# A nanobody against a Shewanella phage tail assembly protein

A glycine set within a helix distinguishes this site on a phage tail assembly protein from an unclassified Shewanella. Lacking a side chain, it leaves a shallow dip in a largely helical surface of aliphatic residues, threonines, glutamates and a lysine.

The target, possibly one domain of the protein: MSKNTVITLVNPIKRGDTEIKEITLTKPTAGHLRGLKTANVVELDFDSHKKLVPRLTDLTEAEFLSLDVEDVLTIQTEVAGFFVASKLSQLA

The starting nanobody: DVQLVESGGGLVQPGGSLRLSCAASESNSRFYAMAWYRQGPGEQRELVAVIIANGRTFYADSVKGRFTISRDNAKNMVYLLMSNLRPEDTAVYYCNRFLGGPWGQGTQVTVSS

Nothing was tested at the bench; all structures and effects on binding are a model's predictions. Numbering is sequential along each chain, not by an antibody scheme. Every swap was made in the binder, on the running best.

## Round 1: A33R

Ala33, in CDR1, grazed the target's Val42 and Glu43. The calculation disfavored arginine there. No reliable binding pose emerged, suggesting that the long side chain lacked room despite the nearby negative charge.

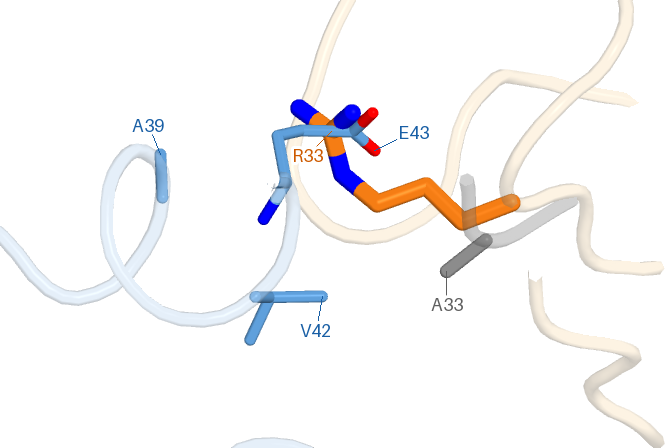
A33R overlaid on the earlier pose near Ala39, Val42 and Glu43, with the old side chain gray, the new one orange and target residues blue. Each close-up shows one of several predicted models, with close polar atoms joined by dashes; some don't hold up in repeat predictions, and the text doesn't count them.

## Round 2: Y32W/F58D

Tyr32 rested against the target's Glu43 and Leu44, while Phe58, in CDR2, covered target residues Gly81, Val84, Ala85 and Leu88. The pair ranked lower and could not be placed with confidence. Aspartate suits a nonpolar patch poorly, but the bulkier tryptophan may also have contributed.

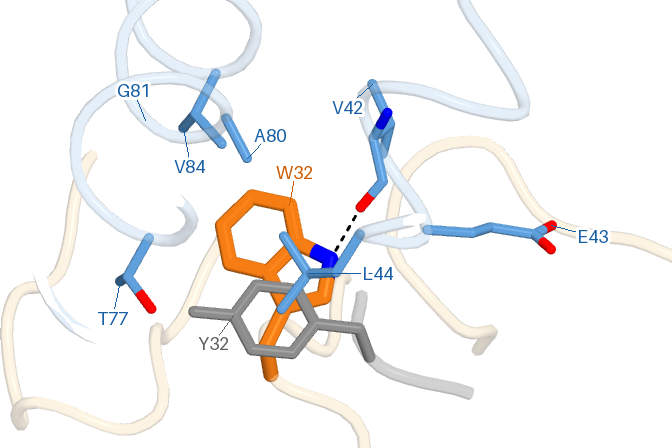
Y32W with target residues including Val42, Glu43 and Leu44.

## Round 3: F31I

Phe31, in CDR1, only brushed the target's Glu43. With isoleucine the ranking was essentially unchanged, and phenylalanine stayed. The new residue made the same glancing contact, so the ring apparently contributed little here.

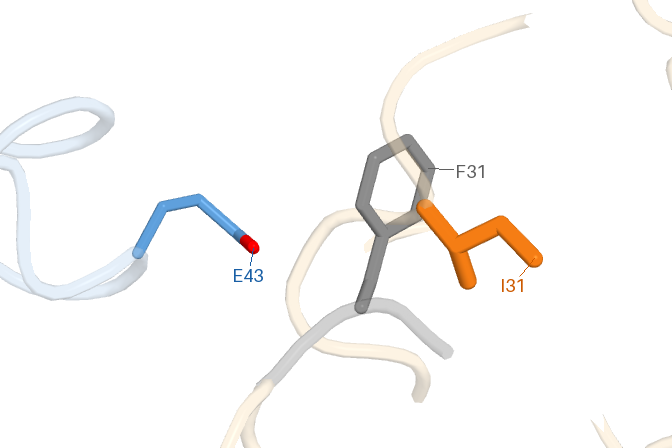
F31I beside the target's Glu43.

## Round 4: F58G

This swap removed the ring lying over the target's Gly81, Val84, Ala85 and Leu88. It was disfavored by the calculation, and the pose became uncertain. A glycine facing a glycine probably left the nonpolar dip unfilled.

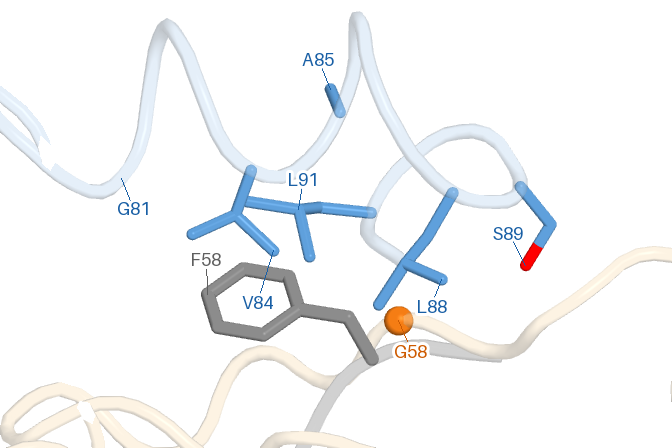
F58G opposite target residues including Gly81, Val84, Ala85 and Leu88.

## Round 5: F31W/F98L

Phe31 skimmed the target's Glu43, and Phe98, in CDR3, nestled against target residues Val42, Val84 and Lys87. The variant ranked lower, with no dependable pose. Leucine may have filled the space between the valines less well, though its effect cannot be separated from tryptophan's.

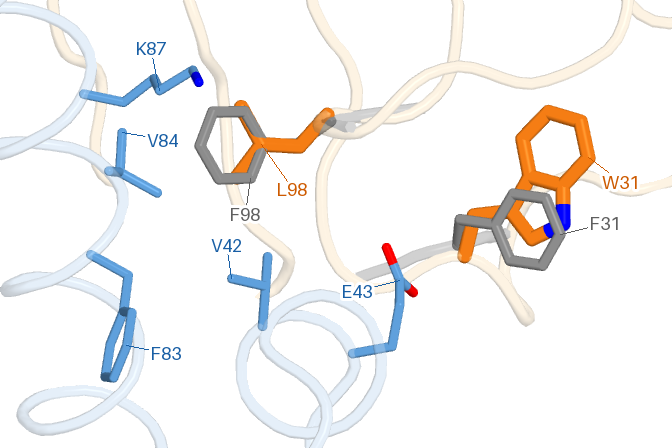
F98L and F31W overlaid on the earlier pose near the target's Val42, Glu43, Val84 and Lys87.

## Round 6: Y32A/F58L

Both side chains shrank: Tyr32, against the target's Glu43 and Leu44, and Phe58, on the patch around the target's Gly81. The calculation disfavored the combination and found no convincing placement. Both replacements were nonpolar, so lost aromatic surface at either position is a plausible cause.

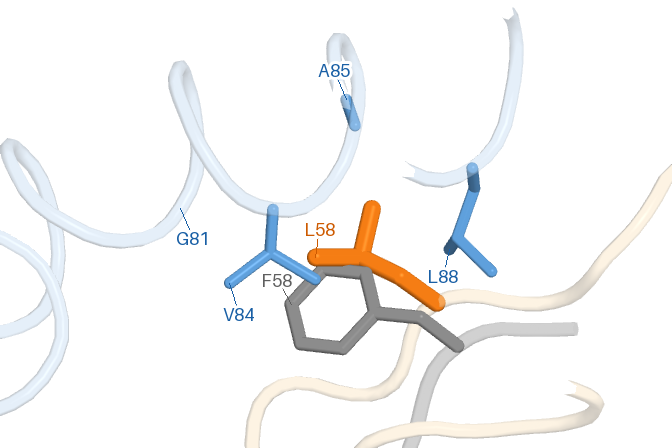
F58L facing the target's Gly81, Val84, Ala85 and Leu88.

## Round 7: F58Q

Glutamine replaced the ring spanning the target's Gly81, Val84, Ala85 and Leu88. It ranked lower, leaving the pose unresolved. A flexible, polar amide presumably made a poor substitute for a flat hydrophobic face.

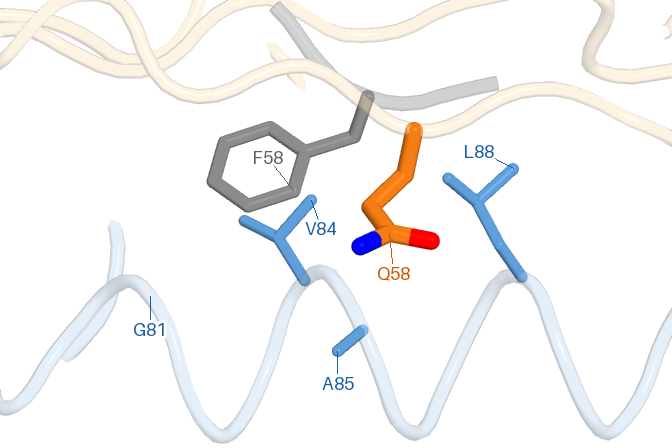
F58Q near the target's Gly81, Val84, Ala85 and Leu88.

## Round 8: V50M/R56N

In CDR2, Val50 touched the target's Val84, and Arg56 formed a salt bridge with the target's Glu78. The double swap was disfavored and gave no trustworthy complex. Asparagine cannot supply the charge, and methionine may have crowded the interface; either could account for the result.

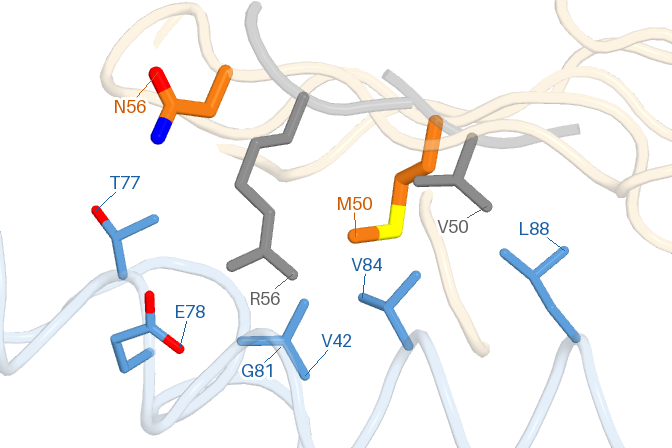
V50M and R56N with target residues including Thr77, Glu78 and Val84.

## Round 9: N54L

Asn54, in CDR2, leaned on the target's Thr77. Leucine was favored by the calculation, and this variant became the running best. The new side chain reached the target's Leu44 and Leu73, probably burying hydrophobic surface that a polar amide could not exploit.

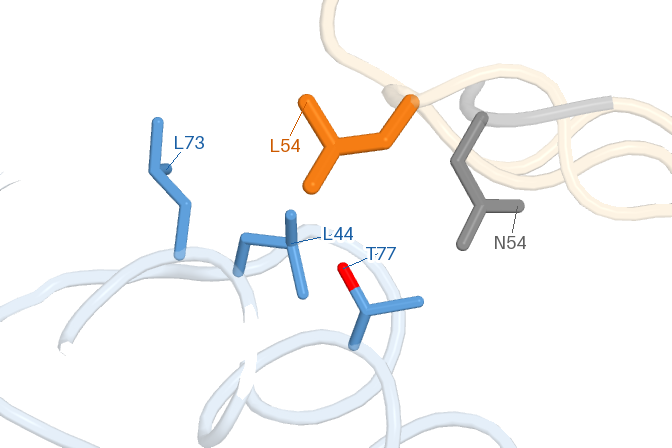
N54L among the target's Leu44, Leu73 and Thr77.

## Round 10: R56S/F58M

In the running best, Arg56 lay against the target's Thr77, hydrogen-bonded to its backbone and paired with target Glu78. Phe58 covered the target's Gly81 and Val84. Replacing both ranked far lower, without a credible pose. Losing the charge and the ring together likely weakened two neighboring anchors.

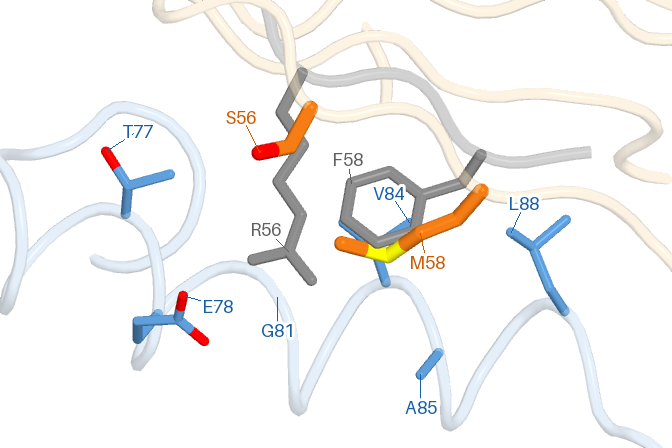
F58M and R56S with target residues including Glu78, Gly81 and Val84.

## Round 11: R56Y/F98R

Arg56 engaged the target's Thr77 and Glu78, while Phe98 met target residues Val42, Val84 and Lys87. The calculation strongly disfavored this pair, and the placement was unreliable. The swaps removed a positive charge from beside a glutamate and put one near valines and a lysine, both plausible liabilities.

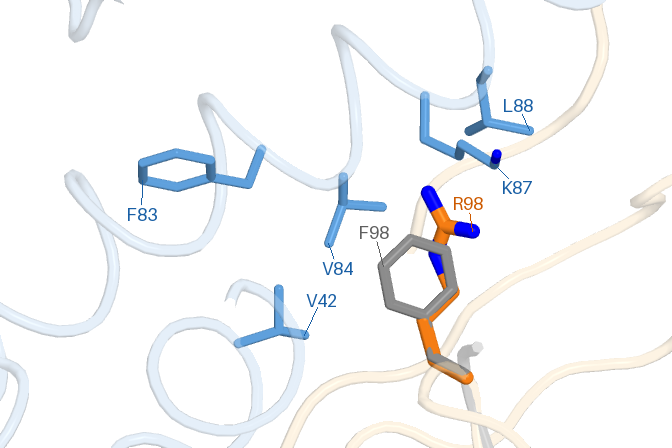
F98R overlaid on the earlier pose near the target's Val42, Val84 and Lys87.

## Round 12: R56P

Here Arg56, partner of the target's Thr77 and Glu78, was changed alone. The design ranked lower. Proline still touched Thr77 but made neither the hydrogen bond nor the salt bridge, suggesting that nonpolar contact was insufficient, although its rigid backbone may also have mattered.

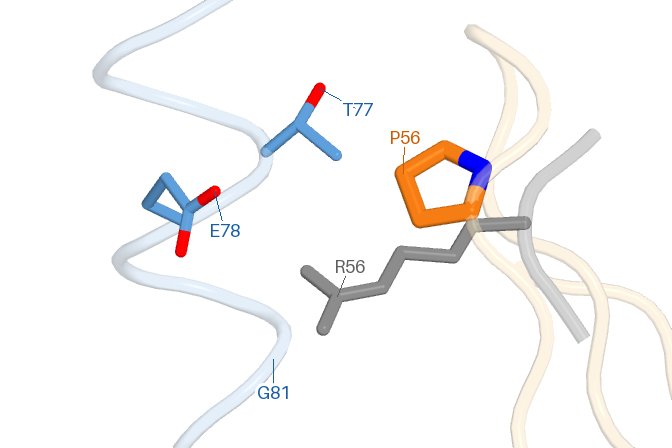
R56P beside the target's Thr77, Glu78 and Gly81.

## Round 13: I52F/L99P

Ile52, in CDR2, lightly touched the target's Val42, Thr77, Ala80 and Val84, and Leu99, in CDR3, lay against target Thr38 and Lys87. Together the swaps ranked far lower and yielded no settled pose. Phenylalanine may have overfilled an enclosed space, or proline may have distorted CDR3.

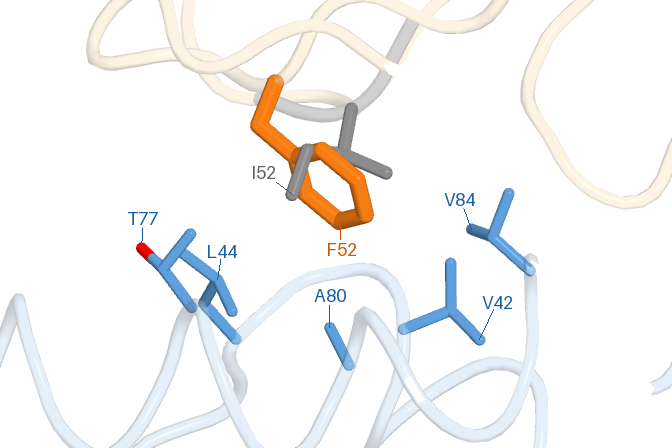
I52F with target residues including Val42, Thr77, Ala80 and Val84.

## Round 14: Y32A/F58R

Tyr32 now contacted the target's Glu43, and Phe58 the target's Gly81 and Val84. This combination was strongly disfavored, with no reliable complex. Charge over the nonpolar patch would fit the earlier losses at position 58, but removing the tyrosine may share the blame.

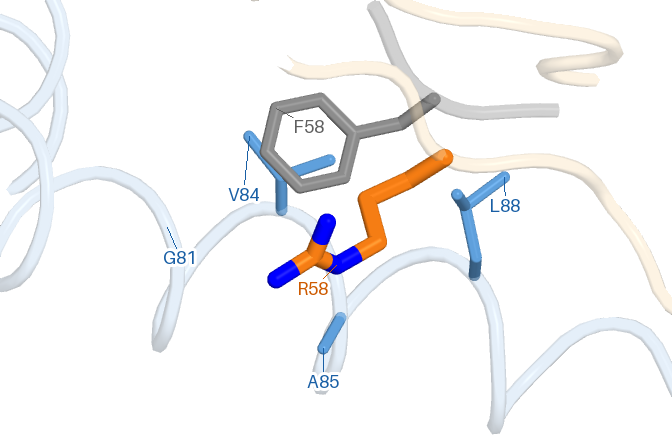
F58R facing the target's Gly81, Val84, Ala85 and Leu88.

## Round 15: L54G/R56K

Leu54 sat against the target's Leu44 and Leu73, and Arg56 held target Thr77 and Glu78. The ranking hardly moved, so neither swap was kept. Glycine merely grazed Thr77, while lysine retained the Thr77 contact and Glu78 salt bridge. The binder's Arg97 also gained a salt bridge to the target's Glu43. That bridge, or the lysine, may have offset the missing leucine.

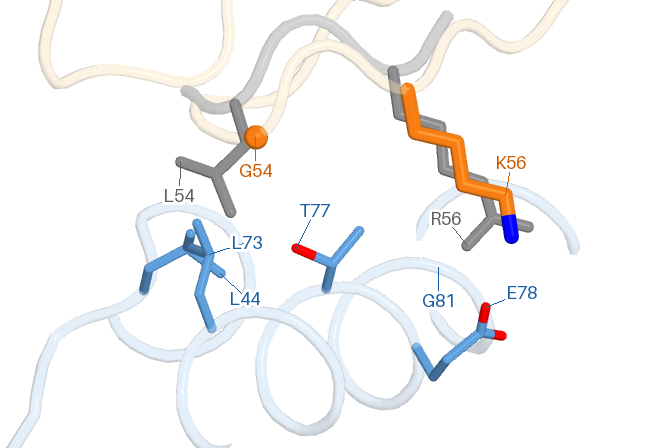
R56K and L54G near the target's Leu44, Leu73, Thr77 and Glu78.

## Round 16: R97W

Arg97, in CDR3, made only a faint contact with the target's Glu43. Tryptophan ranked lower and found no lasting partner. The binder's Leu99 gained contact with target Val42, but Tyr32 and Arg56 no longer lay against target Glu43 and Thr77, respectively. The bulky ring may have shifted the binder, and a charge near Glu43 was lost.

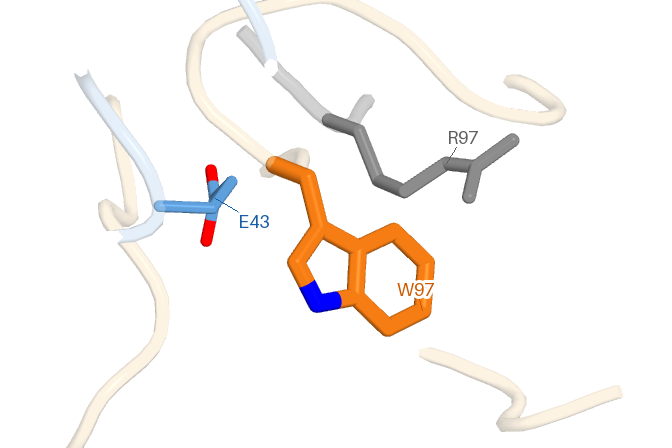
R97W near the target's Glu43.

## Round 17: Y59R

Tyr59, in CDR2, just reached the target's Leu88. The calculation was indifferent to arginine, and tyrosine remained. The contact stayed marginal, as expected of a peripheral position. The binder's Asp61 picked up target Ala92, while Arg56 no longer rested on target Thr77.

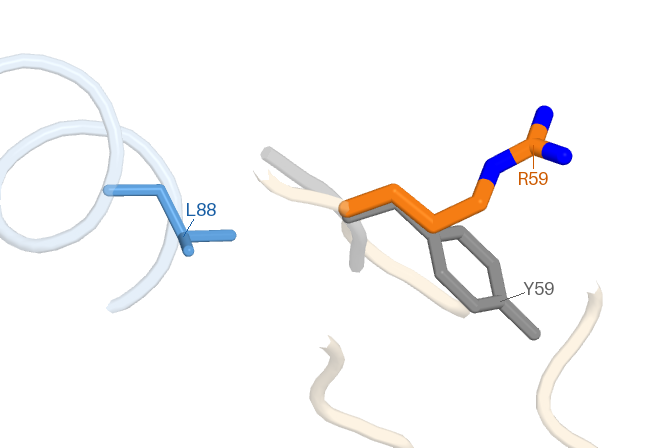
Y59R beside the target's Leu88.

## Round 18: R56K/L99A

Arg56 bound the target's Thr77 and Glu78, and Leu99 lay against target Thr38 and Lys87. The pair was strongly favored by the calculation and became the running best. Lysine kept only the Glu78 salt bridge, and alanine met the target's Ala39. The binder's Phe31, Tyr32 and Ala53 settled onto target Glu43, Leu44 and Thr77, respectively. Trimmer side chains may have allowed closer seating, but neither swap was tried alone.

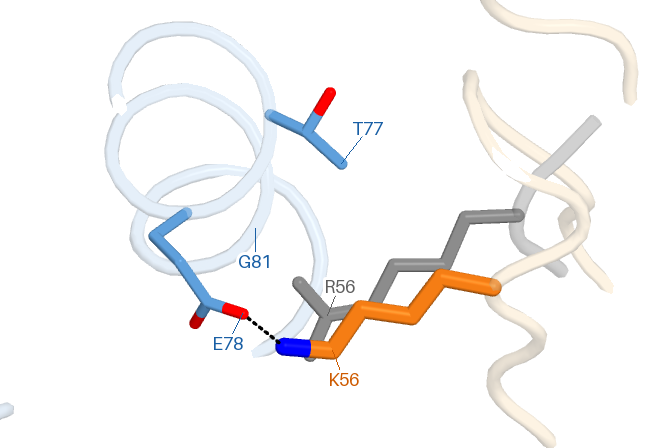
R56K with the target's Thr77, Glu78 and Gly81.

## What the target wants

The best design overall carried N54L/R56K/L99A and ranked far higher than the start, with a confidently predicted interface.

Its sequence: DVQLVESGGGLVQPGGSLRLSCAASESNSRFYAMAWYRQGPGEQRELVAVIIALGKTFYADSVKGRFTISRDNAKNMVYLLMSNLRPEDTAVYYCNRFAGGPWGQGTQVTVSS

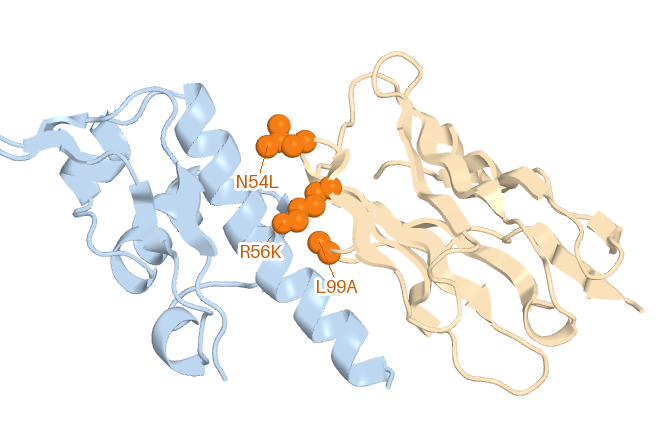
The final complex, with the target pale blue, the binder pale orange and the changed side chains as orange spheres.

The predictions favor a hydrophobic center built around the target's Val84. The binder's Phe58 covered that valine along with Gly81, Ala85 and Leu88, and every variant lacking this ring ranked lower. Phe98 bridged target Val42, Val84 and Lys87, although it was only ever changed alongside another residue. The binder's Val50 and framework Leu47 extended this surface.

Around that center, the predictions favor a positive charge at binder position 56 for the target's Glu78, and leucine over asparagine at 54, where it finally met target Leu73 and Thr77. Binder Ile52 and Ala53 also rested on Thr77. Alanine at 99, facing target Ala39, was favored together with Lys56. In CDR1, Tyr32 lay over target Glu43 and Leu44, and both Tyr32 and Ala33 made backbone hydrogen bonds with Glu43.

The calculations argue against small or polar residues at binder position 58, uncharged ones at 56, arginine at 33 and tryptophan at 97. Positions 31 and 59 each tolerated a single swap without predicted gain.